Side-chain chemistry at an antibody interface with a MoaD/ThiS family protein

A site that mixes charged side chains, exposed backbone and hydrophobic patches requires a binder to cover nonpolar surface while finding partners for the polar groups it buries. An antibody Fv faced this problem on a MoaD/ThiS family protein from an unclassified Sphingomonas. All structures and changes in binding described here were computed, and none was measured.

Target sequence: MTSVLFFGHLADRLGRQIDVPVDGATTVAEIRRELAARGEGFAELSDPRIRISVDQAIVGEDHPVPADAEVAFLPILSGG

Starting Fv: VH: QVQLVQSGGGVVQPGRSLKLSCLASGYTFTNKFMNWVKQRPGRGLEWIGRIKPKSGTTHYNQDFKDRFTISRDKSKNTLYLQMNSLRPEDTAVYYCARTVDLNFEDWGQGTLVTVSS VL: DIQMTQSPSTLSASVGDRVTITCKASENIDEFLSWYQQKPGKAPKLLIYGASSLQTGVPSRFSGSGSGTDFTLTISSLQPDDFATYYCGQNLEFPRTFGQGTKVEVK

Computed backbone of the complex, before any changes:
């Protein structure tokens, strides 16, 4: 199980944390797509401007997601 | 609520080793990354590294990687810093810190290490 | 590594003053910057995260601004409890790095 964390307004809509089953082949892109496909508040996660961290490192879409990873969705910059 | 209680400091001679402890409470120890941070007197903060307590996986600042090892004991909710081949430049206060949302939200009170001949 | 440069190194101020501290990153760090307060003999305390978000329990007289490379911590009306050293820290990449600190002291 991979822990998925949500911050800022994402946390307000989706909660702070969910657990997602992950096998060894999963990437950041696949996690984003799978969660966004849940619809409703999750659909916003498809916005590529939302940054993603894996185990406290900001990463790109092709980065692997280990089964015990902490994956965080970090909302778009508020400007400034 | 969250508490990080540090121990294990002291005065040691150059070339010796020392192991610092950080006892965590008020949260599930395995759920958050833990860090060590160095602060020399009158100087800024220097990140040493971090550990994922669940797996034991570490990431180090290269400046410390050769001499310092981060570990933990999950059954004791305790984080450790093993410091080897100590030098006078290692004289500092050492903090443990818990990461939440990429930030160091909770800090221990610090442990003074003095390396002198 | 990303270098973080704070200014000023020391700032003398009176209660009621507006205090501004700046932090400059050697490369773009977007909004991945935090501000910490440290009093003598105490651990650092998180004040601001994500450049501008106020940590729970931190008084509203503290505010943060900036993105990219230039960031500012502002104390709108300095209180006695605010005499301390302030550090910025970047959270974009490893190693995590901090500014050298700004000491705010009594004029």
């Amino acid at each position: 199980m991979t822990s998925v964390l949500f911050f800022g307004h994402l946390a307000d809509r989706l909660g702070r944390q969910i657990d997602v089953p992950v096998d060894g082949a999963t990437t950041v892109a696949e996690i984003r797509r799978e969660l966004a496909a849940r619809g409703e508040g999750f659909a916003e996660l498809s916005d590529p401007r939302i940054r993603i961290s894996v185990d406290q490192a900001i990463v790109g879409e092709d980065h692997p997601v280990p089964a015990d990873a902490e994956v965080a969705f970090l909302p778009i910059l508020s400007g400034g | 609520q969250v508490q990080l209680v540090q121990s294990g400091g002291g005065v040691v001679q150059p070339g010796r080793s020392l192991k610092l402890s950080c006892l965590a409470s008020g949260y599930t120890f395995t759920n958050k990354f833990m860090n060590w941070v160095k602060q020399r007197p009158g100087r800024g903060l220097e990140w040493i590294g971090r550990i994922k307590p669940k797996s034991g996986t570490t990431h180090y600042n290269q400046d410390f990687k050769d001499r310092f090892t981060i570990s933990r004991d999950k059954s004791k909710n305790t984080l450790y810093l093993q410091m080897n081949s100590l030098r006078p430049e290692d004289t500092a206060v050492y903090y443990c810190a818990r990461t939440v949302d990429l930030n160091f939200e909770d800090w221990g009170q610090g442990t003074l290490v003095t390396v002198s001949s | 590594d990303i270098q973080m440069t704070q200014s000023p190194s020391t700032l003398s101020a009176s209660v009621g003053d507006r205090v501004t501290i700046t932090c400059k990153a050697s490369e773009n760090i977007d909004e991945f910057l935090s501000w910490y307060q440290q009093k003598p003999g105490k651990a650092p305390k998180l004040l601001i995260y994500g450049a501008s978000s106020l940590q729970t329990g931190v008084p509203s007289r503290f505010s943060g601004s900036g993105s990219g490379t230039d960031f500012t911590l502002t104390i709108s009306s300095l209180q006695p409890d605010d005499f301390a050293t302030y550090y910025c820290g970047q959270n974009l990449e490893f190693p995590r790095t901090f500014g050298q600190g700004t000491k705010v002291e009594v004029k």

Residues were numbered sequentially along each chain, not by an antibody convention.

The first variant changed heavy-chain aspartate 101 to glutamate and light-chain leucine 92 to tyrosine. The original residues lay against target Phe7 and Ile58, respectively. Predicted affinity increased, and both replacements were kept. The glutamate still met Phe7, while the tyrosine only grazed target Arg51 and Ile58, so the contacts did not explain the gain.

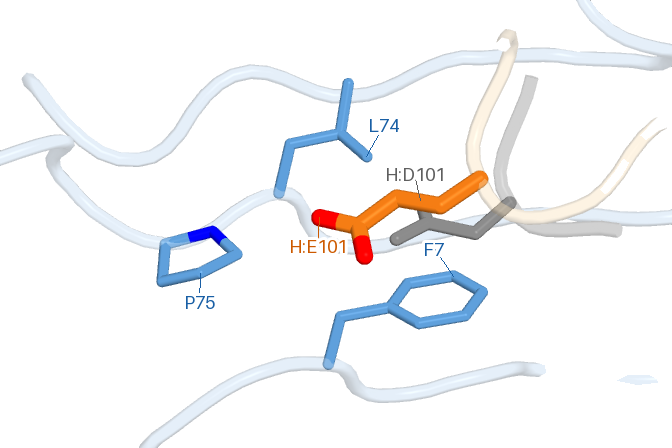
Heavy-chain aspartate 101 (old side chain, gray) to glutamate (new, orange), with target Phe7, Leu74 and Pro75 (blue). In every panel, a dashed line is a polar contact in that particular model; the text goes by what most predictions agree on, which may be fewer bonds.

Light-chain tyrosine 92 to histidine was then paired with light-chain arginine 96 to isoleucine. The tyrosine made only marginal contacts, but the arginine hydrogen-bonded to the backbone of target Gln56. Predicted affinity decreased sharply, and the pair was discarded. No reliable binding pose emerged, possibly because an isoleucine side chain cannot donate that bond.

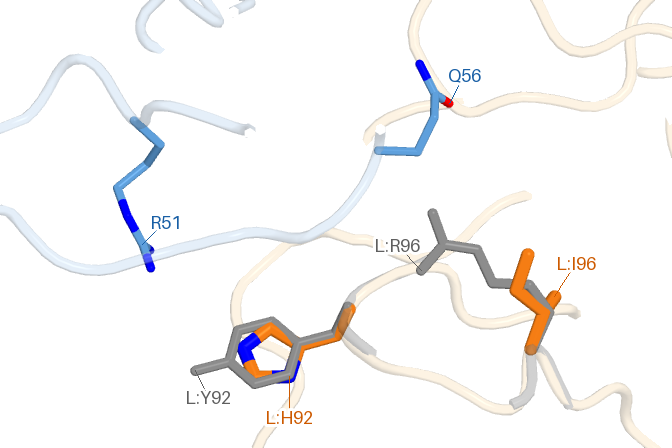
Light-chain tyrosine 92 to histidine and arginine 96 to isoleucine, overlaid on the earlier pose, with target Arg51 and Gln56.

Another light-chain variant changed glutamate 31, which brushed target Leu77, to histidine, and tyrosine 92, near target Arg51 and Ile58, to asparagine. Predicted affinity was essentially unchanged, and neither was retained. The histidine found no stable partner, the asparagine grazed Ile58, and heavy-chain Leu102 gained packing against target Leu74. Neither original side chain appeared essential at this stage.

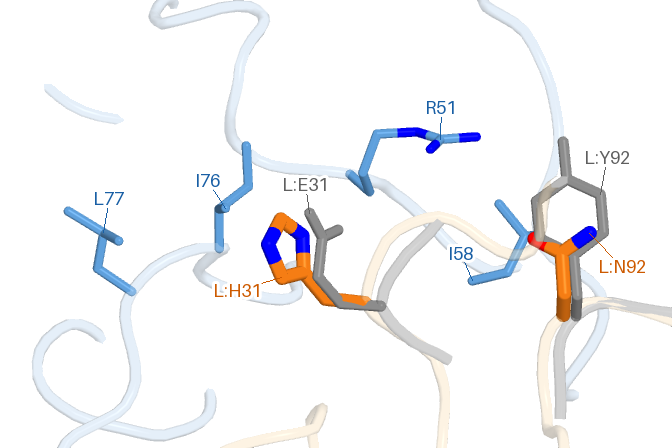
Light-chain glutamate 31 to histidine and tyrosine 92 to asparagine, with target Arg51, Ile58, Ile76 and Leu77.

Heavy-chain asparagine 31 to lysine came with light-chain serine 53 to asparagine. The former position skimmed target Glu70, and the latter had no consistent contact. With predicted affinity about level, the best design so far stood. The lysine only brushed Glu70, and the new asparagine target Leu77, suggesting that both positions were peripheral.

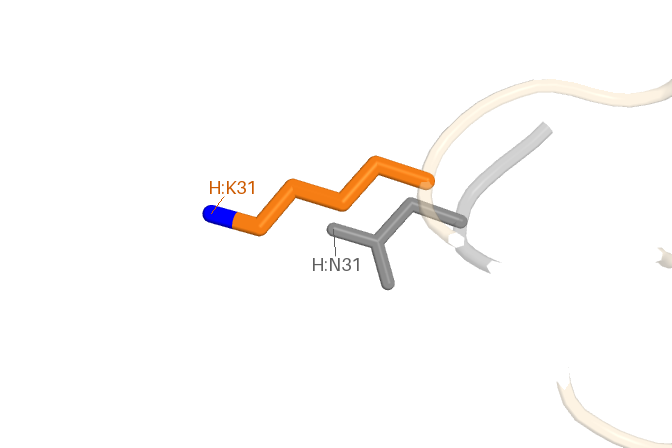
Heavy-chain asparagine 31 to lysine, with no target residue near enough to be drawn.

The next variant combined heavy-chain asparagine 31 to glutamate, threonine 99 to aspartate and valine 100 to threonine with light-chain phenylalanine 94 to tyrosine. The asparagine grazed target Glu70, the threonine met target Gln56, the valine lacked a steady partner, and the phenylalanine covered target Gln56 and Ala57. Predicted affinity increased, and all four were carried forward.

Light-chain Tyr94 stayed against Ala57 and hydrogen-bonded to the backbone of target Asp55. Heavy-chain Asp99 still met Gln56, while the other two new residues made no lasting contact. Heavy-chain Lys52 gained packing on Asp55 and a salt bridge to target Asp68, which also bonded to heavy-chain Ser55. Heavy-chain Arg50 lost its bond to the Asp55 backbone, and heavy-chain Leu102 left target Ile58. The added polar bonds plausibly outweighed these losses, although no single replacement could be credited.

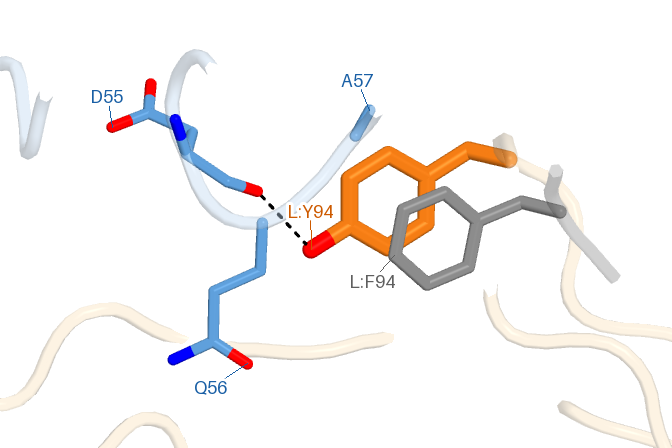
Light-chain phenylalanine 94 to tyrosine, with target Asp55, Gln56 and Ala57.

Heavy-chain aspartate 99 to asparagine was tried with light-chain glutamate 31 to aspartate, tyrosine 92 to asparagine and arginine 96 to proline. The original aspartate and arginine engaged target Gln56. By now the glutamate formed a salt bridge with target Arg51, and the tyrosine held target Ile58 through packing and a backbone-to-backbone hydrogen bond. A large decrease in predicted affinity ruled the set out. The complex could not be modelled confidently; proline may have both removed the arginine's bond and distorted its loop.

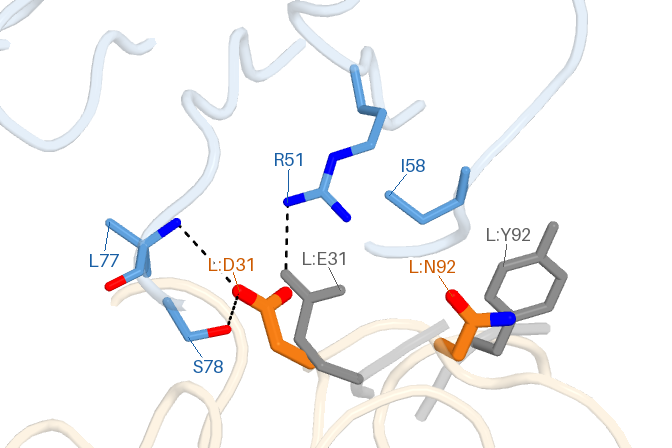
Light-chain tyrosine 92 to asparagine and glutamate 31 to aspartate, with target Arg51, Ile58, Leu77 and Ser78.

Heavy-chain serine 55 to alanine and glutamate 101 to aspartate accompanied light-chain phenylalanine 32 to aspartate and tyrosine 92 to arginine. On the target, the serine bonded to Asp68, the glutamate met Phe7, the phenylalanine covered Arg51, Ile58 and Leu74, and the tyrosine held Ile58. Predicted affinity decreased greatly, and none was kept. No dependable pose was found. Exchanging aromatic rings for charges probably suited the hydrophobic Ile58 and Leu74 poorly.

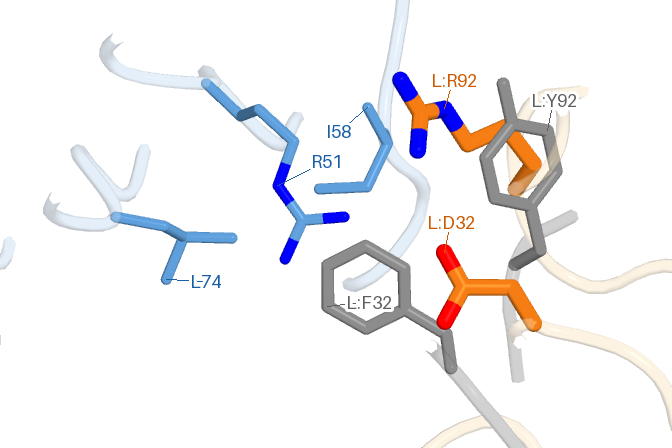
Light-chain tyrosine 92 to arginine and phenylalanine 32 to aspartate, with target Arg51, Ile58 and Leu74.

A heavy-chain variant changed phenylalanine 33, which rested on target Asp55, Gln56 and Glu70, to tyrosine, and serine 55, bonded to target Asp68, to asparagine. Predicted affinity decreased steeply, and both were dropped. The tyrosine added a hydrogen bond to Asp55, but the asparagine scarcely reached Asp68, which also lost its salt bridge with heavy-chain Lys52 and its bond with heavy-chain Thr57. Disrupting that network may have cost more than the new bond supplied.

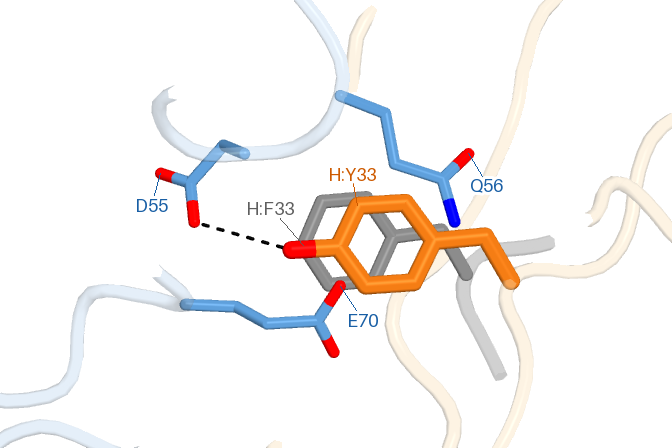
Heavy-chain phenylalanine 33 to tyrosine, with target Asp55, Gln56 and Glu70.

Heavy-chain threonine 57 to tyrosine and leucine 102 to tyrosine followed. The threonine hydrogen-bonded to target Asp68, and the leucine lay against target Gln56. The variant showed a large decrease in predicted affinity and was set aside. Its placement was uncertain, though one or both rings may have been too bulky.

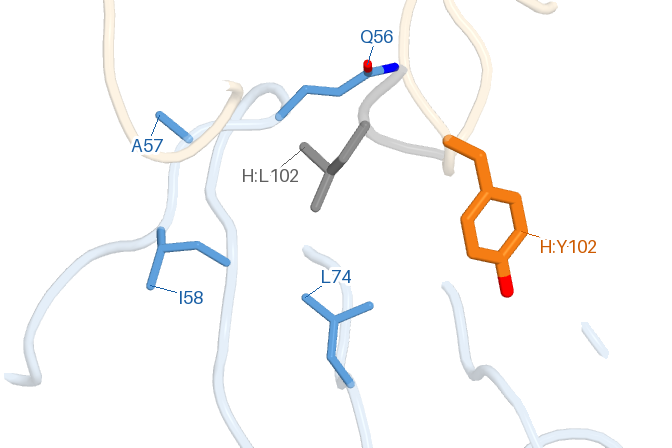
Heavy-chain leucine 102 to tyrosine, overlaid on the earlier pose, with target Gln56, Ala57, Ile58 and Leu74.

Also in the heavy chain, glutamate 101 to histidine was paired with glutamate 105 to alanine. The first touched target Phe7, while the second had no stable contact. Predicted affinity increased, making this the best design so far. The histidine packed against both Phe7 and target Leu74, the alanine found no partner, and light-chain Glu31 gained packing on target Leu77. A ring probably suited this nonpolar patch better than a carboxylate, although removing the charge at position 105 may also have helped.

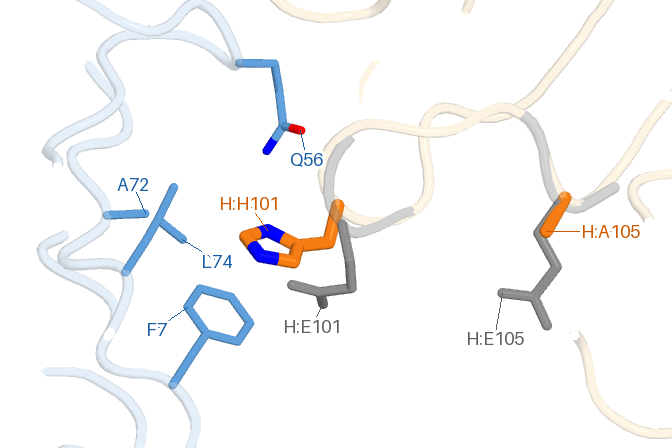
Heavy-chain glutamate 101 to histidine and glutamate 105 to alanine, with target Phe7, Gln56, Ala72 and Leu74.

Light-chain glutamate 31 to histidine was next combined with light-chain arginine 96 to tyrosine. The glutamate engaged target Arg51 and Leu77, and the arginine the backbone of target Gln56. Predicted affinity decreased markedly, and the pair was rejected. The tyrosine preserved the backbone bond, but the histidine merely grazed target Ile76, and heavy-chain Lys52 lost packing on target Asp68. Histidine, tolerated earlier, now removed a salt bridge, which may have contributed alongside the loss of arginine.

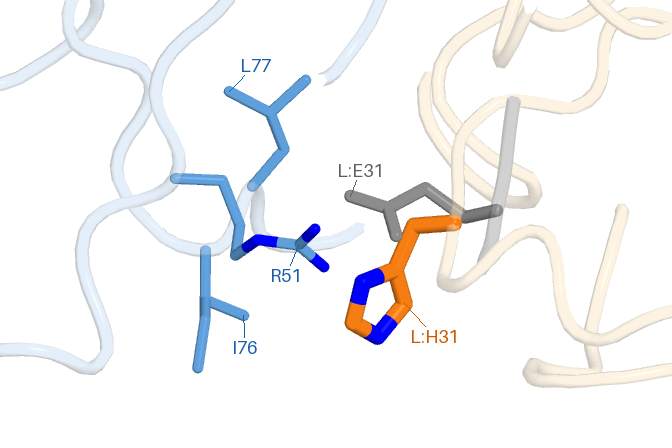
Light-chain glutamate 31 to histidine, with target Arg51, Ile76 and Leu77.

Heavy-chain phenylalanine 33 to tyrosine was tested with light-chain glutamate 31 to threonine. The ring covered target Asp55, Gln56 and Glu70, and the glutamate met target Arg51 and Leu77. The decrease in predicted affinity was large, and neither was adopted. The tyrosine bonded to Asp55 but left Glu70, the threonine had no steady partner, and heavy-chain Lys52 lost packing on target Asp68. The added bond apparently could not offset the lost salt bridge and packing.

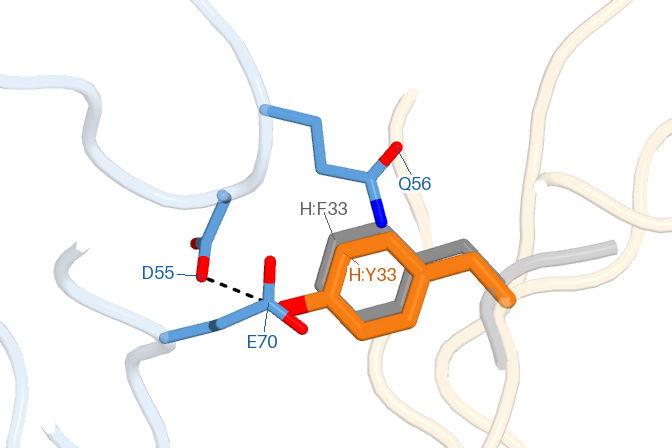
Heavy-chain phenylalanine 33 to tyrosine, beside target Asp55, Gln56 and Glu70.

Light-chain tyrosines 92 and 94 were both changed to leucine. The first held target Ile58, and the second engaged target Ala57 and the Asp55 backbone. Predicted affinity decreased sharply, so the tyrosines stayed. No convincing pose emerged. Since the starting design had accommodated leucine at 92, losing the ring and hydroxyl at 94 seemed the likelier cause.

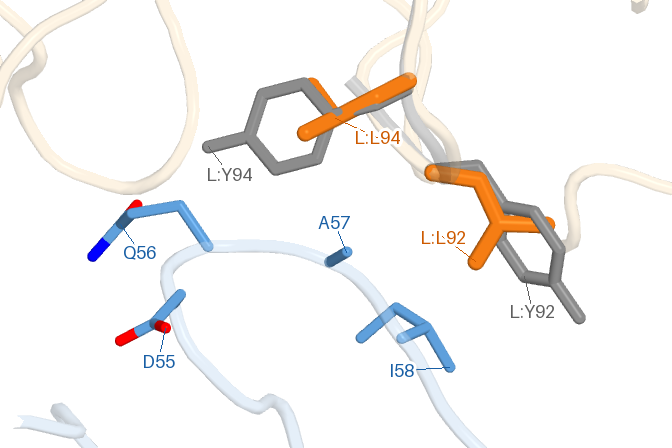
Light-chain tyrosines 92 and 94 to leucine, overlaid on the earlier pose, with target Asp55, Gln56, Ala57 and Ile58.

Heavy-chain aspartate 99 to glutamate came with light-chain aspartate 30 to glycine. The former aspartate packed against target Gln56, and the latter formed a salt bridge with target Arg51. This greatly decreased predicted affinity, and both aspartates remained. Without a trustworthy pose, crowding at Gln56 and loss of the charge pair were only possible explanations.

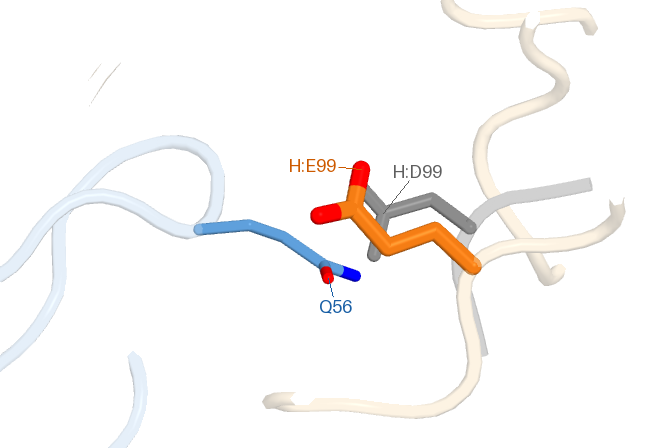
Heavy-chain aspartate 99 to glutamate, with target Gln56.

Another heavy-chain variant changed lysine 52, which bridged target Asp55 and Asp68, to asparagine, and histidine 101, on target Phe7 and Leu74, to aspartate. Predicted affinity decreased, and the best design so far was retained. The asparagine hardly reached Asp68, which lost its bonds to heavy-chain Ser55 and Thr57, and the new aspartate met only Phe7. Both the lost charge pairing and the reduced packing probably mattered.

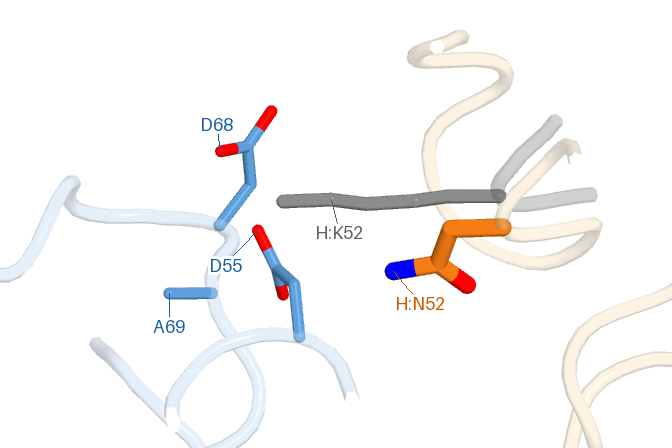
Heavy-chain lysine 52 to asparagine, with target Asp55, Asp68 and Ala69.

Heavy-chain serine 55 and light-chain arginine 96, hydrogen-bonded respectively to target Asp68 and the target Gln56 backbone, were each changed to asparagine. A steep decrease in predicted affinity followed, and neither was kept. The Fv could not be placed reliably; asparagine may have lacked the serine's fit, the arginine's reach, or both.

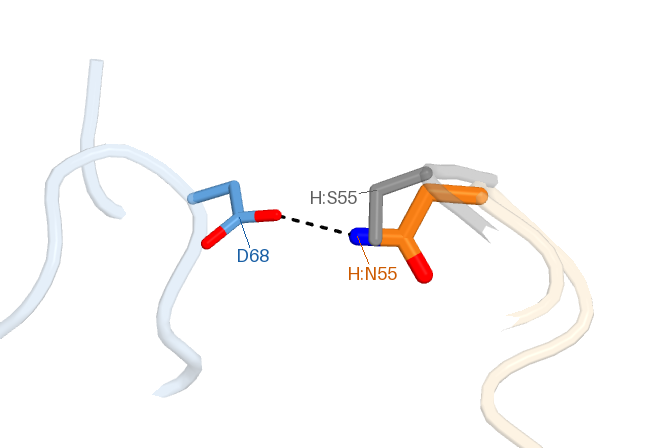
Heavy-chain serine 55 to asparagine, with target Asp68.

Light-chain aspartate 30 to glutamate was combined with light-chain arginine 96 to tyrosine, altering partners of target Arg51 and the target Gln56 backbone. Predicted affinity decreased greatly, and the variant was discarded. Both the salt bridge and the backbone bond survived, so the contacts did not explain the result. Arginine's charge or shape may have mattered beyond its hydrogen bond.

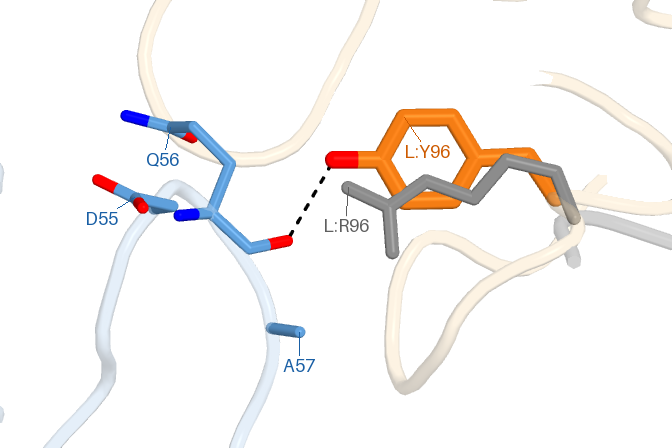
Light-chain arginine 96 to tyrosine, with target Asp55, Gln56 and Ala57.

The best design overall differed from the start by heavy-chain Glu31, Asp99, Thr100, His101 and Ala105 and light-chain Tyr92 and Tyr94. Its predicted affinity was far higher than that of the starting Fv, and its interface was modelled with moderate confidence.

Final Fv: VH: QVQLVQSGGGVVQPGRSLKLSCLASGYTFTEKFMNWVKQRPGRGLEWIGRIKPKSGTTHYNQDFKDRFTISRDKSKNTLYLQMNSLRPEDTAVYYCARDTHLNFADWGQGTLVTVSS VL: DIQMTQSPSTLSASVGDRVTITCKASENIDEFLSWYQQKPGKAPKLLIYGASSLQTGVPSRFSGSGSGTDFTLTISSLQPDDFATYYCGQNYEYPRTFGQGTKVEVK

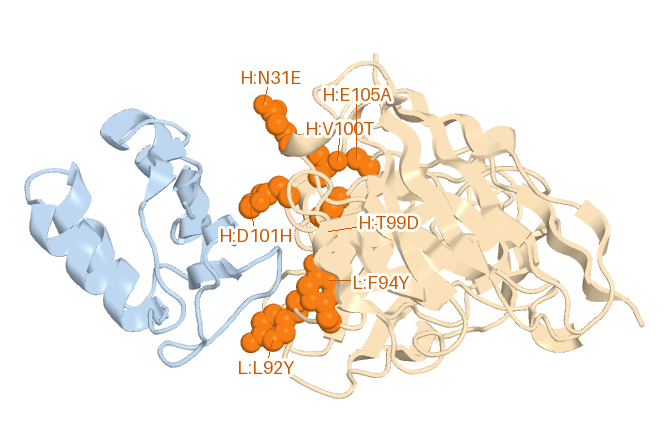
The final complex, with the target pale blue, the binder pale orange and side chains differing from the start as orange spheres.

Overall, the predictions favored complementary charges at the target's charged groups. Target Asp55 and Asp68 were served by basic heavy-chain Arg50 and Lys52 and the small hydroxyl side chains of heavy-chain Ser55 and Thr57, while target Arg51 paired with acidic light-chain Asp30 and Glu31. Around target Asp55 and Gln56, they favored light-chain Tyr94 and Arg96 as partners for the backbone, with packing from heavy-chain Phe33, Asp99 and Leu102. The target's hydrophobic Phe7, Ile58 and Leu74 were best covered by rings: heavy-chain His101 and light-chain Phe32 and Tyr92.

The predictions disfavored variants that broke the network around target Asp68, removed an acid paired with target Arg51, put charges against target Ile58, or introduced tyrosine at heavy-chain 33, 57 or 102. Every variant lacking light-chain Arg96 had much lower predicted affinity, even when its hydrogen bond was preserved. Because replacements always came in groups, each preference for an individual position remained an inference.